Tuning an antibody Fv against Brugia Bm3989

The target is Bm3989 from Brugia, possibly a single domain of it: MTLYAIQKSSTSINLGITTKHICAICGDRASGKHYGVYSCEGCKGFFKRTVRKDLIYLCRENRNCIIDKRQRNRCQYCRYHKCQSMGMKREGHFL

The starting antibody Fv is: VH: QVQLQQWGAGLLKPSETLSLTCGVYGESLSKHAWSWVRQPPGKRLEWIGEINSRGNALYHPSLKSRVTISLDMSKNQFSLNLTSVTAADTAVYFCARIDGRRLDGLDPWGQGTLVTVSS VL: DIQMTQSPSFVSASVGDRVTITCRASQGISNALAWYQQKPGKAPKLVIYAASNLASGVPSRFSGSGSGTEFTLTISSLQPEDFATYYCQHLFIGGSFGQGTKLEIK

Structure prediction before any mutation:
């Protein structure tokens, strides 16, 4: 009971960092829910830059690139595709 | 060579769900990404969405709340579901392969399915 | 959110004529553009990919050019089988199409 209460007060109430969550896009440590999806700071920043600057990307492969922690920068097209497919909202905030 | 054949119901009433299937023959779904495109009568081609072989789908913003594209790897097929149809969804619907090895467009295409939504 | 605009919307031409169709993108798309031919009641057929490359099985009288925001499809000597509607498409996410150019025989 005491351990349960301590863990609740120290981890479940603190909304700053959720180290138990995985980035839905690349599998890195999620820093929270961004644009509607649990995501890391890298994928958060990537999606933000993409929509703010109206950036457009191409895939030089088969639109099937692996997006994980190590390879997420290899293909911006497939990374953005996965951001959207996982539910990130292009218009910024949730409605 | 690679061929796409599509099937599904062509006459719907408002509020029903449009459901189409595209069979891929001559290669595995895992090799490419796949798309659905529609063409309302007398109007331009309209991209609906696409799905890669890992199951990640992307949809036109105007359709996103109603559309689902899915893969069936065991049957080598992919599908389109569009819920809550209206007369504005009347169109010929095409499946197509996205050839991503080069900056290629859609090639080949399915034969098309006319879907009519009664007014 | 890239808009594609074709011109002209309609061409009336004779067999043997040279025809040029233009496609403009609302943003730079490099060479990421395809051209399609569509005959009535049929699926579109890829003609040109990557702005200037001829798709397999397409006659050499077809050619494409351009980059950035402005692209052209040219048919150097029109044949009876070339009467169709032609569409451009950008090849980025959301791959939107031009409104089409209908090429009719005179």

The site combines a target strand (Y57 to C59), nearby loop residues (I56, R60 to I66, M88) and a helical face (Y77, Y80, H81, K82, Q84, S85, M86). Numbering is sequential along each chain, and antibody residues are marked VH or VL. Every structure and binding outcome here is a prediction, and nothing has been measured.

What happens with VH S30A, L58V and L103D? VH S30 grazes target N64, VH L58 rests against target H81 and Q84, and VH L103 lies on target L58. The variant underperforms the start in silico and yields no reliable pose. Placing a charge against a leucine may be costly, though any of the mutations could be responsible.

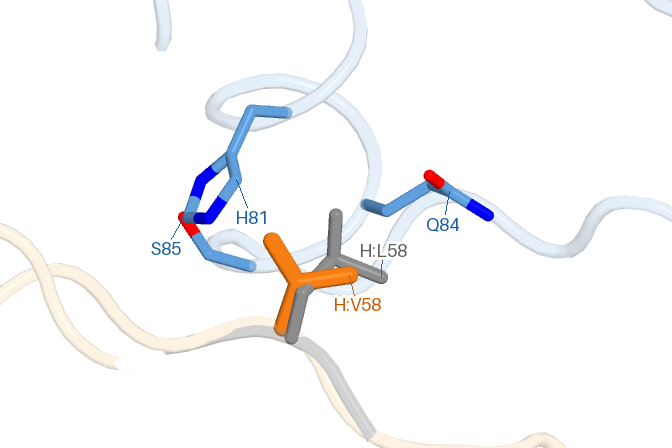
VH L58V is laid onto the earlier pose near target H81, Q84 and S85, with the old side chain gray, the new one orange and target residues blue. In every panel, a dashed line is a polar contact in that particular model; a bond that most other predictions lack is treated as absent in the text.

How do VH A57P and VL F92L fare? The alanine brushes target H81 and S85, while the phenylalanine covers target I56, Y57 and L58. This step is expected to enhance affinity and becomes the current lead. The proline's backbone hydrogen-bonds to target S85, whereas the leucine keeps only target I56. Proline may steady CDR-H2 enough to offset the lost packing.

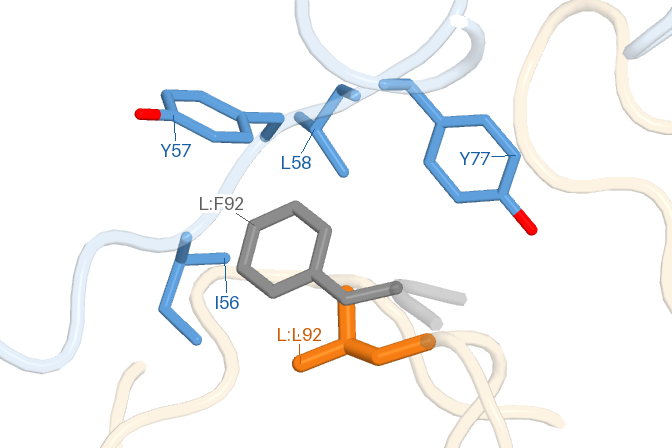
VL F92L is shown with target I56, Y57, L58 and Y77.

What about VH L58M with VL G94Y? The leucine sits on target H81 and Q84, and the glycine has no lasting contact. The pair underperforms badly in silico. With no dependable pose, the cause remains unclear.

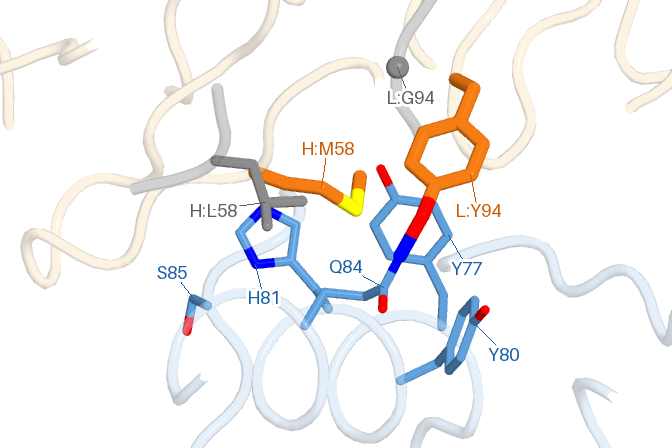
VH L58M and VL G94Y appear with target Y77, Y80, H81, Q84 and S85.

Suppose VH L58M comes with VH H32R instead, replacing a histidine that skims target N62? This is expected to reduce affinity. The arginine hydrogen-bonds to target N62 and the methionine keeps the leucine's partners, so the contacts do not explain the decline.

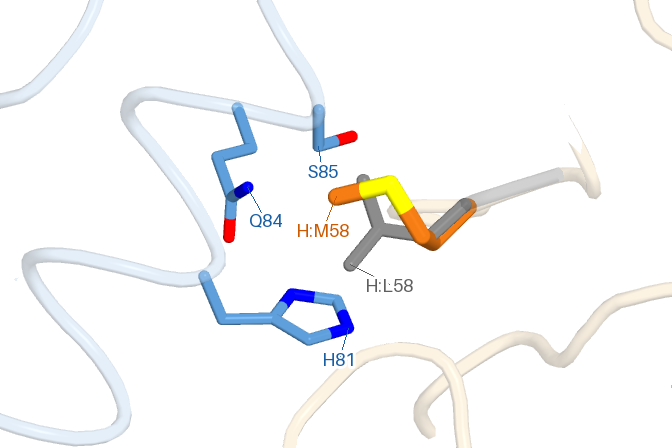
VH L58M is shown beside target H81, Q84 and S85.

And if VH H32R, again beside target N62, is paired with VL N53S, at a position without steady contact? The variant outperforms the current lead in silico, and both mutations stay. The arginine only grazes target N62 and the serine makes no firm contact, but VH R54 now packs against target C65. Any benefit is probably indirect.

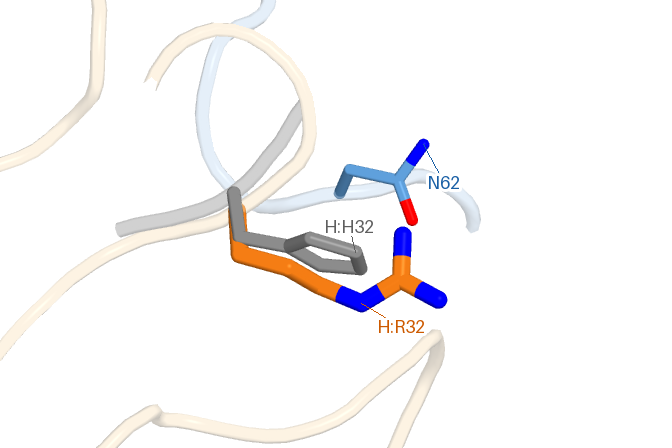
VH H32R is drawn with target N62.

What follows from VH K31N, L58S and R101K? The lysine lightly touches target N62, the leucine meets target H81 and Q84, and the arginine skims target E61 and N62. Affinity is expected to fall sharply, and no credible pose emerges. Serine may be too small to cover the helix, although its effect is not isolated.

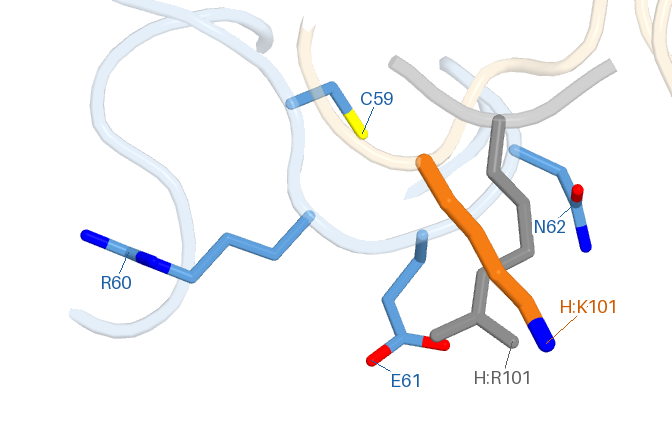
VH R101K appears near target C59, R60, E61 and N62.

How do VH L58M and VL G94Y behave alongside VL L92F? The VH leucine still contacts target H81 and Q84, the glycine has no steady partner, and the VL leucine touches target I56. The combination underperforms in silico. The methionine reaches target Y77, the tyrosine hydrogen-bonds to target Q84, and the phenylalanine regains the strand. However, VH S30, R54 and P57 lose contacts with target N64, C65 and S85, which may outweigh those gains.

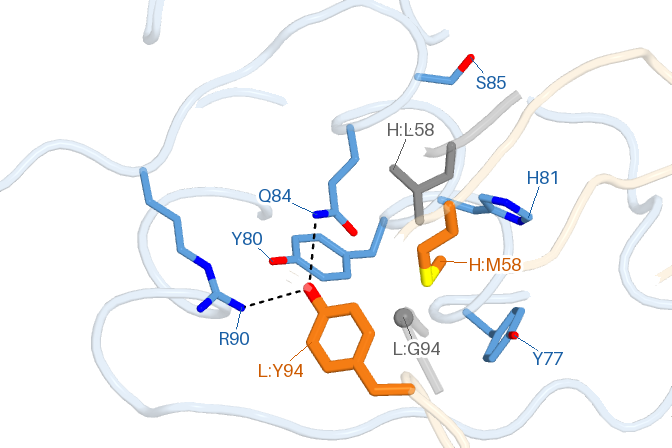
VH L58M and VL G94Y are shown with target Y77, Y80, H81, Q84, S85 and R90.

What if VH L58M and VL G94Y are joined by VH D104G, where the aspartate has no stable contact? This step is expected to enhance affinity, and all three mutations enter the current lead. The pose shifts: the methionine spans target Y77, H81 and Q84, the tyrosine bonds to target Q84, and VH E50 regains a salt bridge with target R63. The new glycine lies by target E61 and R63. Removing an acidic side chain near that glutamate may allow a fit that the pair has not found before.

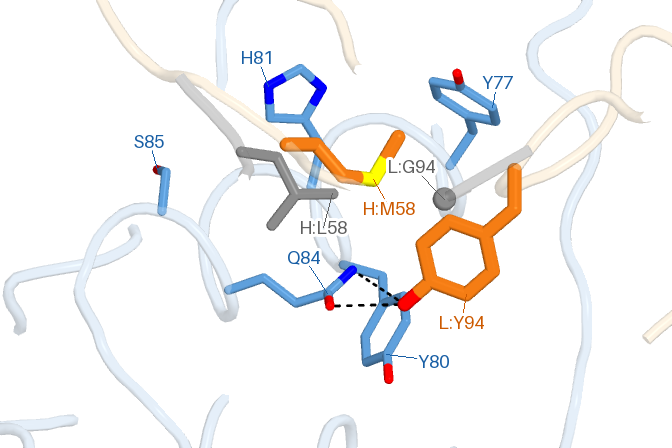
VH L58M and VL G94Y are drawn against target Y77, Y80, H81, Q84 and S85.

Where do VH P57L, VH L103Y and VL Y94R lead? The proline rests on target S85, the leucine packs against target L58 and R60 with a backbone bond to target E61, and the tyrosine bonds to target Q84. A large drop in affinity is expected. No trustworthy pose results, so crowding by the bulkier VH residues is only a guess.

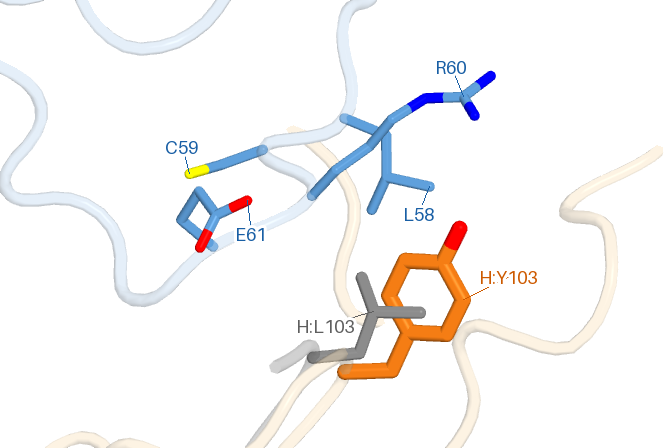
VH L103Y is shown with target L58, C59, R60 and E61.

What do VH R102G, VH L103S and VL Y94I do? The arginine forms a salt bridge with target E61, the leucine covers target L58 and R60, and the tyrosine bonds to target Q84. In silico, the variant underperforms by a wide margin. The glycine makes backbone bonds to target C59 and E61, but the serine and isoleucine hardly reach the target. Those bonds apparently cannot replace the lost side-chain interactions.

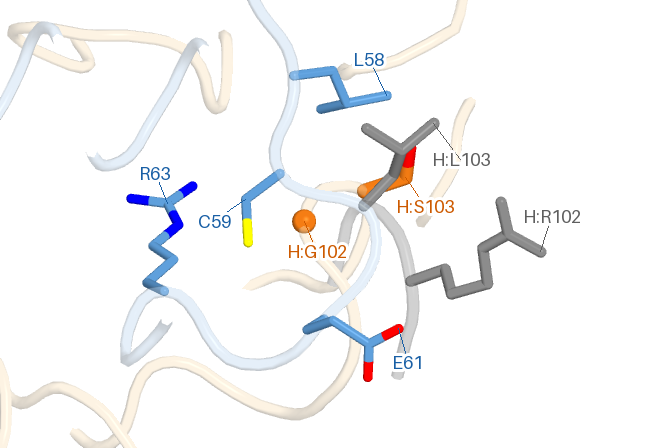
VH R102G and L103S appear with target L58, C59, E61 and R63, the old binder laid onto the new pose.

How about VH L103Q and VL Y94F, replacing the same leucine on target L58 and R60 and the same tyrosine at target Q84? These are expected to reduce affinity greatly. The glutamine still meets target L58 and bonds to the backbone of target C59, but leaves target R60. The phenylalanine packs against target Y80 and Q84, with no hydroxyl for a hydrogen bond. VH E50 also loses its salt bridge, so several losses may add up.

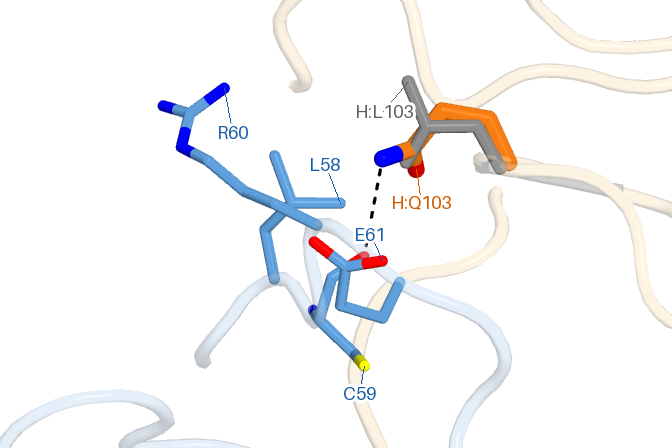
VH L103Q is drawn beside target L58, C59, R60 and E61.

What comes of VH L103P with VL I29V and L92F? The VH leucine holds target L58, R60 and E61, the isoleucine has no steady contact, and the VL leucine now spans target I56, Y57 and L58. The trio outperforms in silico and is carried forward. Proline keeps the packing but loses the backbone bond to target E61, phenylalanine covers the same stretch as its predecessor, and valine stays out of contact. VH I98, D99 and R101 all engage target N62, suggesting that proline favorably shapes CDR-H3.

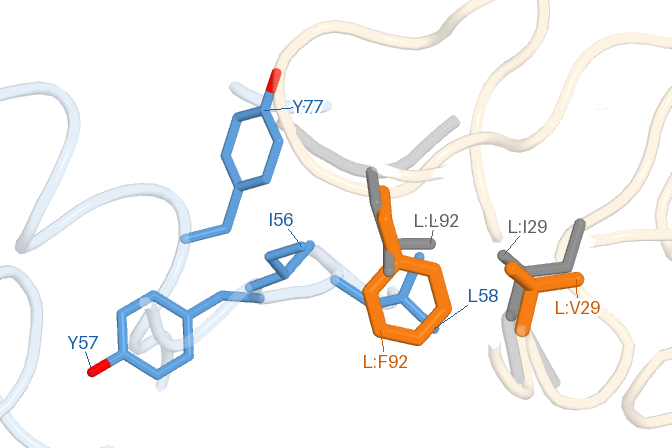
VL L92F and I29V are shown with target I56, Y57, L58 and Y77.

What is the effect of VL L91Y and Y94P? The leucine brushes target L58, R63 and Y77, and the tyrosine bonds to target Q84. The pair heavily underperforms the current lead in silico. The new tyrosine's backbone bonds to target R63, but the proline has no steady partner, and VH I98 and D99 release target N62. Losing the bond to target Q84 again may contribute.

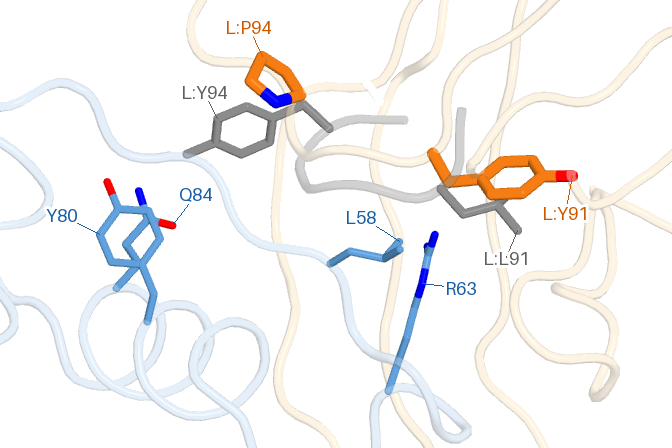
VL L91Y and Y94P appear with target L58, R63, Y80 and Q84.

How do VH N56L, VH G105Q and VL I93V compare? The asparagine touches target S85 and makes a backbone bond to target H81, and the glycine grazes target R63. The isoleucine packs against target I56, Y77 and Y80, with a backbone bond to target Y57. This step is expected to enhance affinity, and its mutations are kept. The leucine extends its packing to target K82 and M86, the valine trades packing on target I56 for Y57, and the glutamine has no lasting contact. VL Y94 also bonds to target Y80. Broader coverage of the helix is a plausible reason.

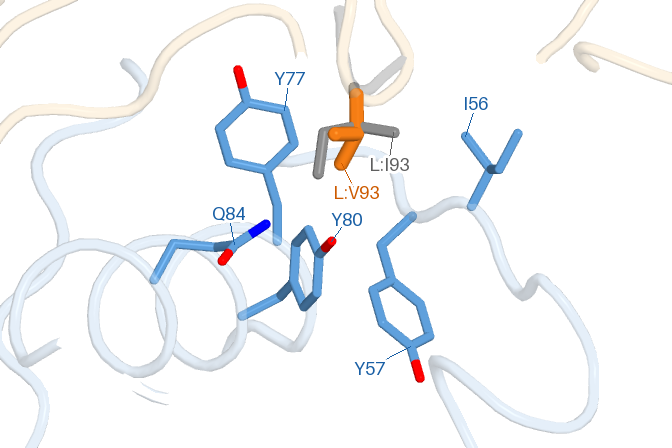
VL I93V is drawn with target I56, Y57, Y77, Y80 and Q84.

What happens under VH A33F, VH R102Y and VL F92P? The alanine sits close to target N62, R63 and N64, the arginine pairs with target E61, and the phenylalanine covers target I56, Y57 and L58. Expected affinity falls steeply, and no reliable pose is found. Crowding the target loop, removing the charge pair or distorting CDR-L3 could each be to blame.

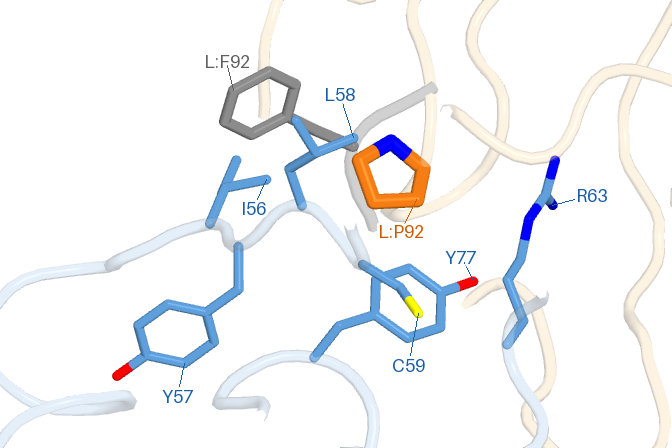
VL F92P is laid onto the earlier pose near target I56, Y57, L58, C59, R63 and Y77.

And with VH N52D, VH G104A and VL F92H? The asparagine rests on target N64, the glycine's backbone bonds to target E61 and R63, and the phenylalanine lies along target I56, Y57 and L58. The variant underperforms severely in silico, again without a dependable pose. Even a methyl group may disturb the close backbone approach, or histidine may be too polar for the strand.

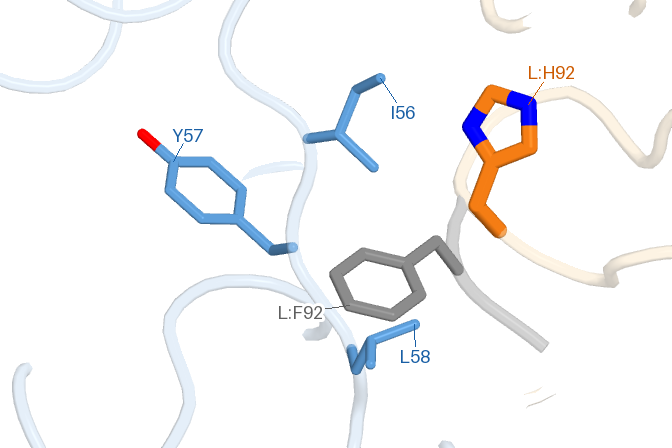
VL F92H is shown with target I56, Y57 and L58.

The best design overall comes from the step that adds VH N56L, VH G105Q and VL I93V, and it far outperforms the start in silico, with a confidently predicted interface: VH: QVQLQQWGAGLLKPSETLSLTCGVYGESLSKRAWSWVRQPPGKRLEWIGEINSRGLPMYHPSLKSRVTISLDMSKNQFSLNLTSVTAADTAVYFCARIDGRRPGQLDPWGQGTLVTVSS VL: DIQMTQSPSFVSASVGDRVTITCRASQGVSNALAWYQQKPGKAPKLVIYAASSLASGVPSRFSGSGSGTEFTLTISSLQPEDFATYYCQHLFVYGSFGQGTKLEIK

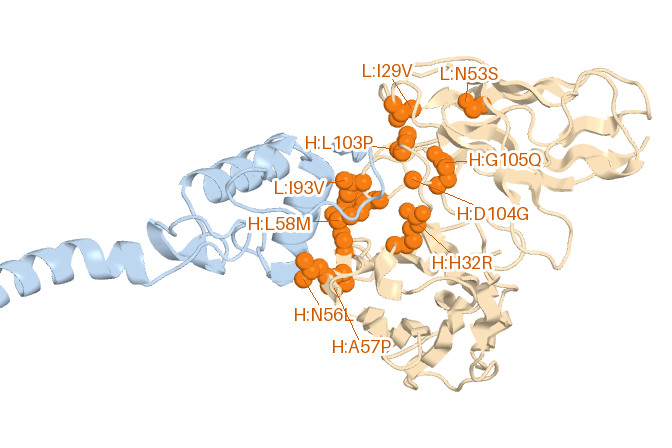
The whole final complex shows the target in pale blue, the binder in pale orange and the side chains that differ from the start as orange spheres.

What does this target want from a binder? Along its helix, the predictions favor nonpolar side chains at VH L56, P57 and M58, with VL Y94 offering a hydroxyl to target Y80 and Q84. Methionine and tyrosine succeed here only once VH 104 is glycine. Over the strand and neighboring target I56, they favor hydrophobic cover from VL F92 and V93, although leucine also serves at VL 92.

At the target loop, the predictions favor complementary charges, with VH E50 against target R63 and VH R102 against target E61. VH S53 and R54 supply hydrogen bonds around target N64, while VH P103 and G104 accompany a close CDR-H3 approach. They disfavor variants with polar or aromatic residues at VH 103, small ones at VH 58, or replacements for VH R102 or VL Y94. Because every step combines mutations, these preferences are inferences that depend on the surrounding sequence.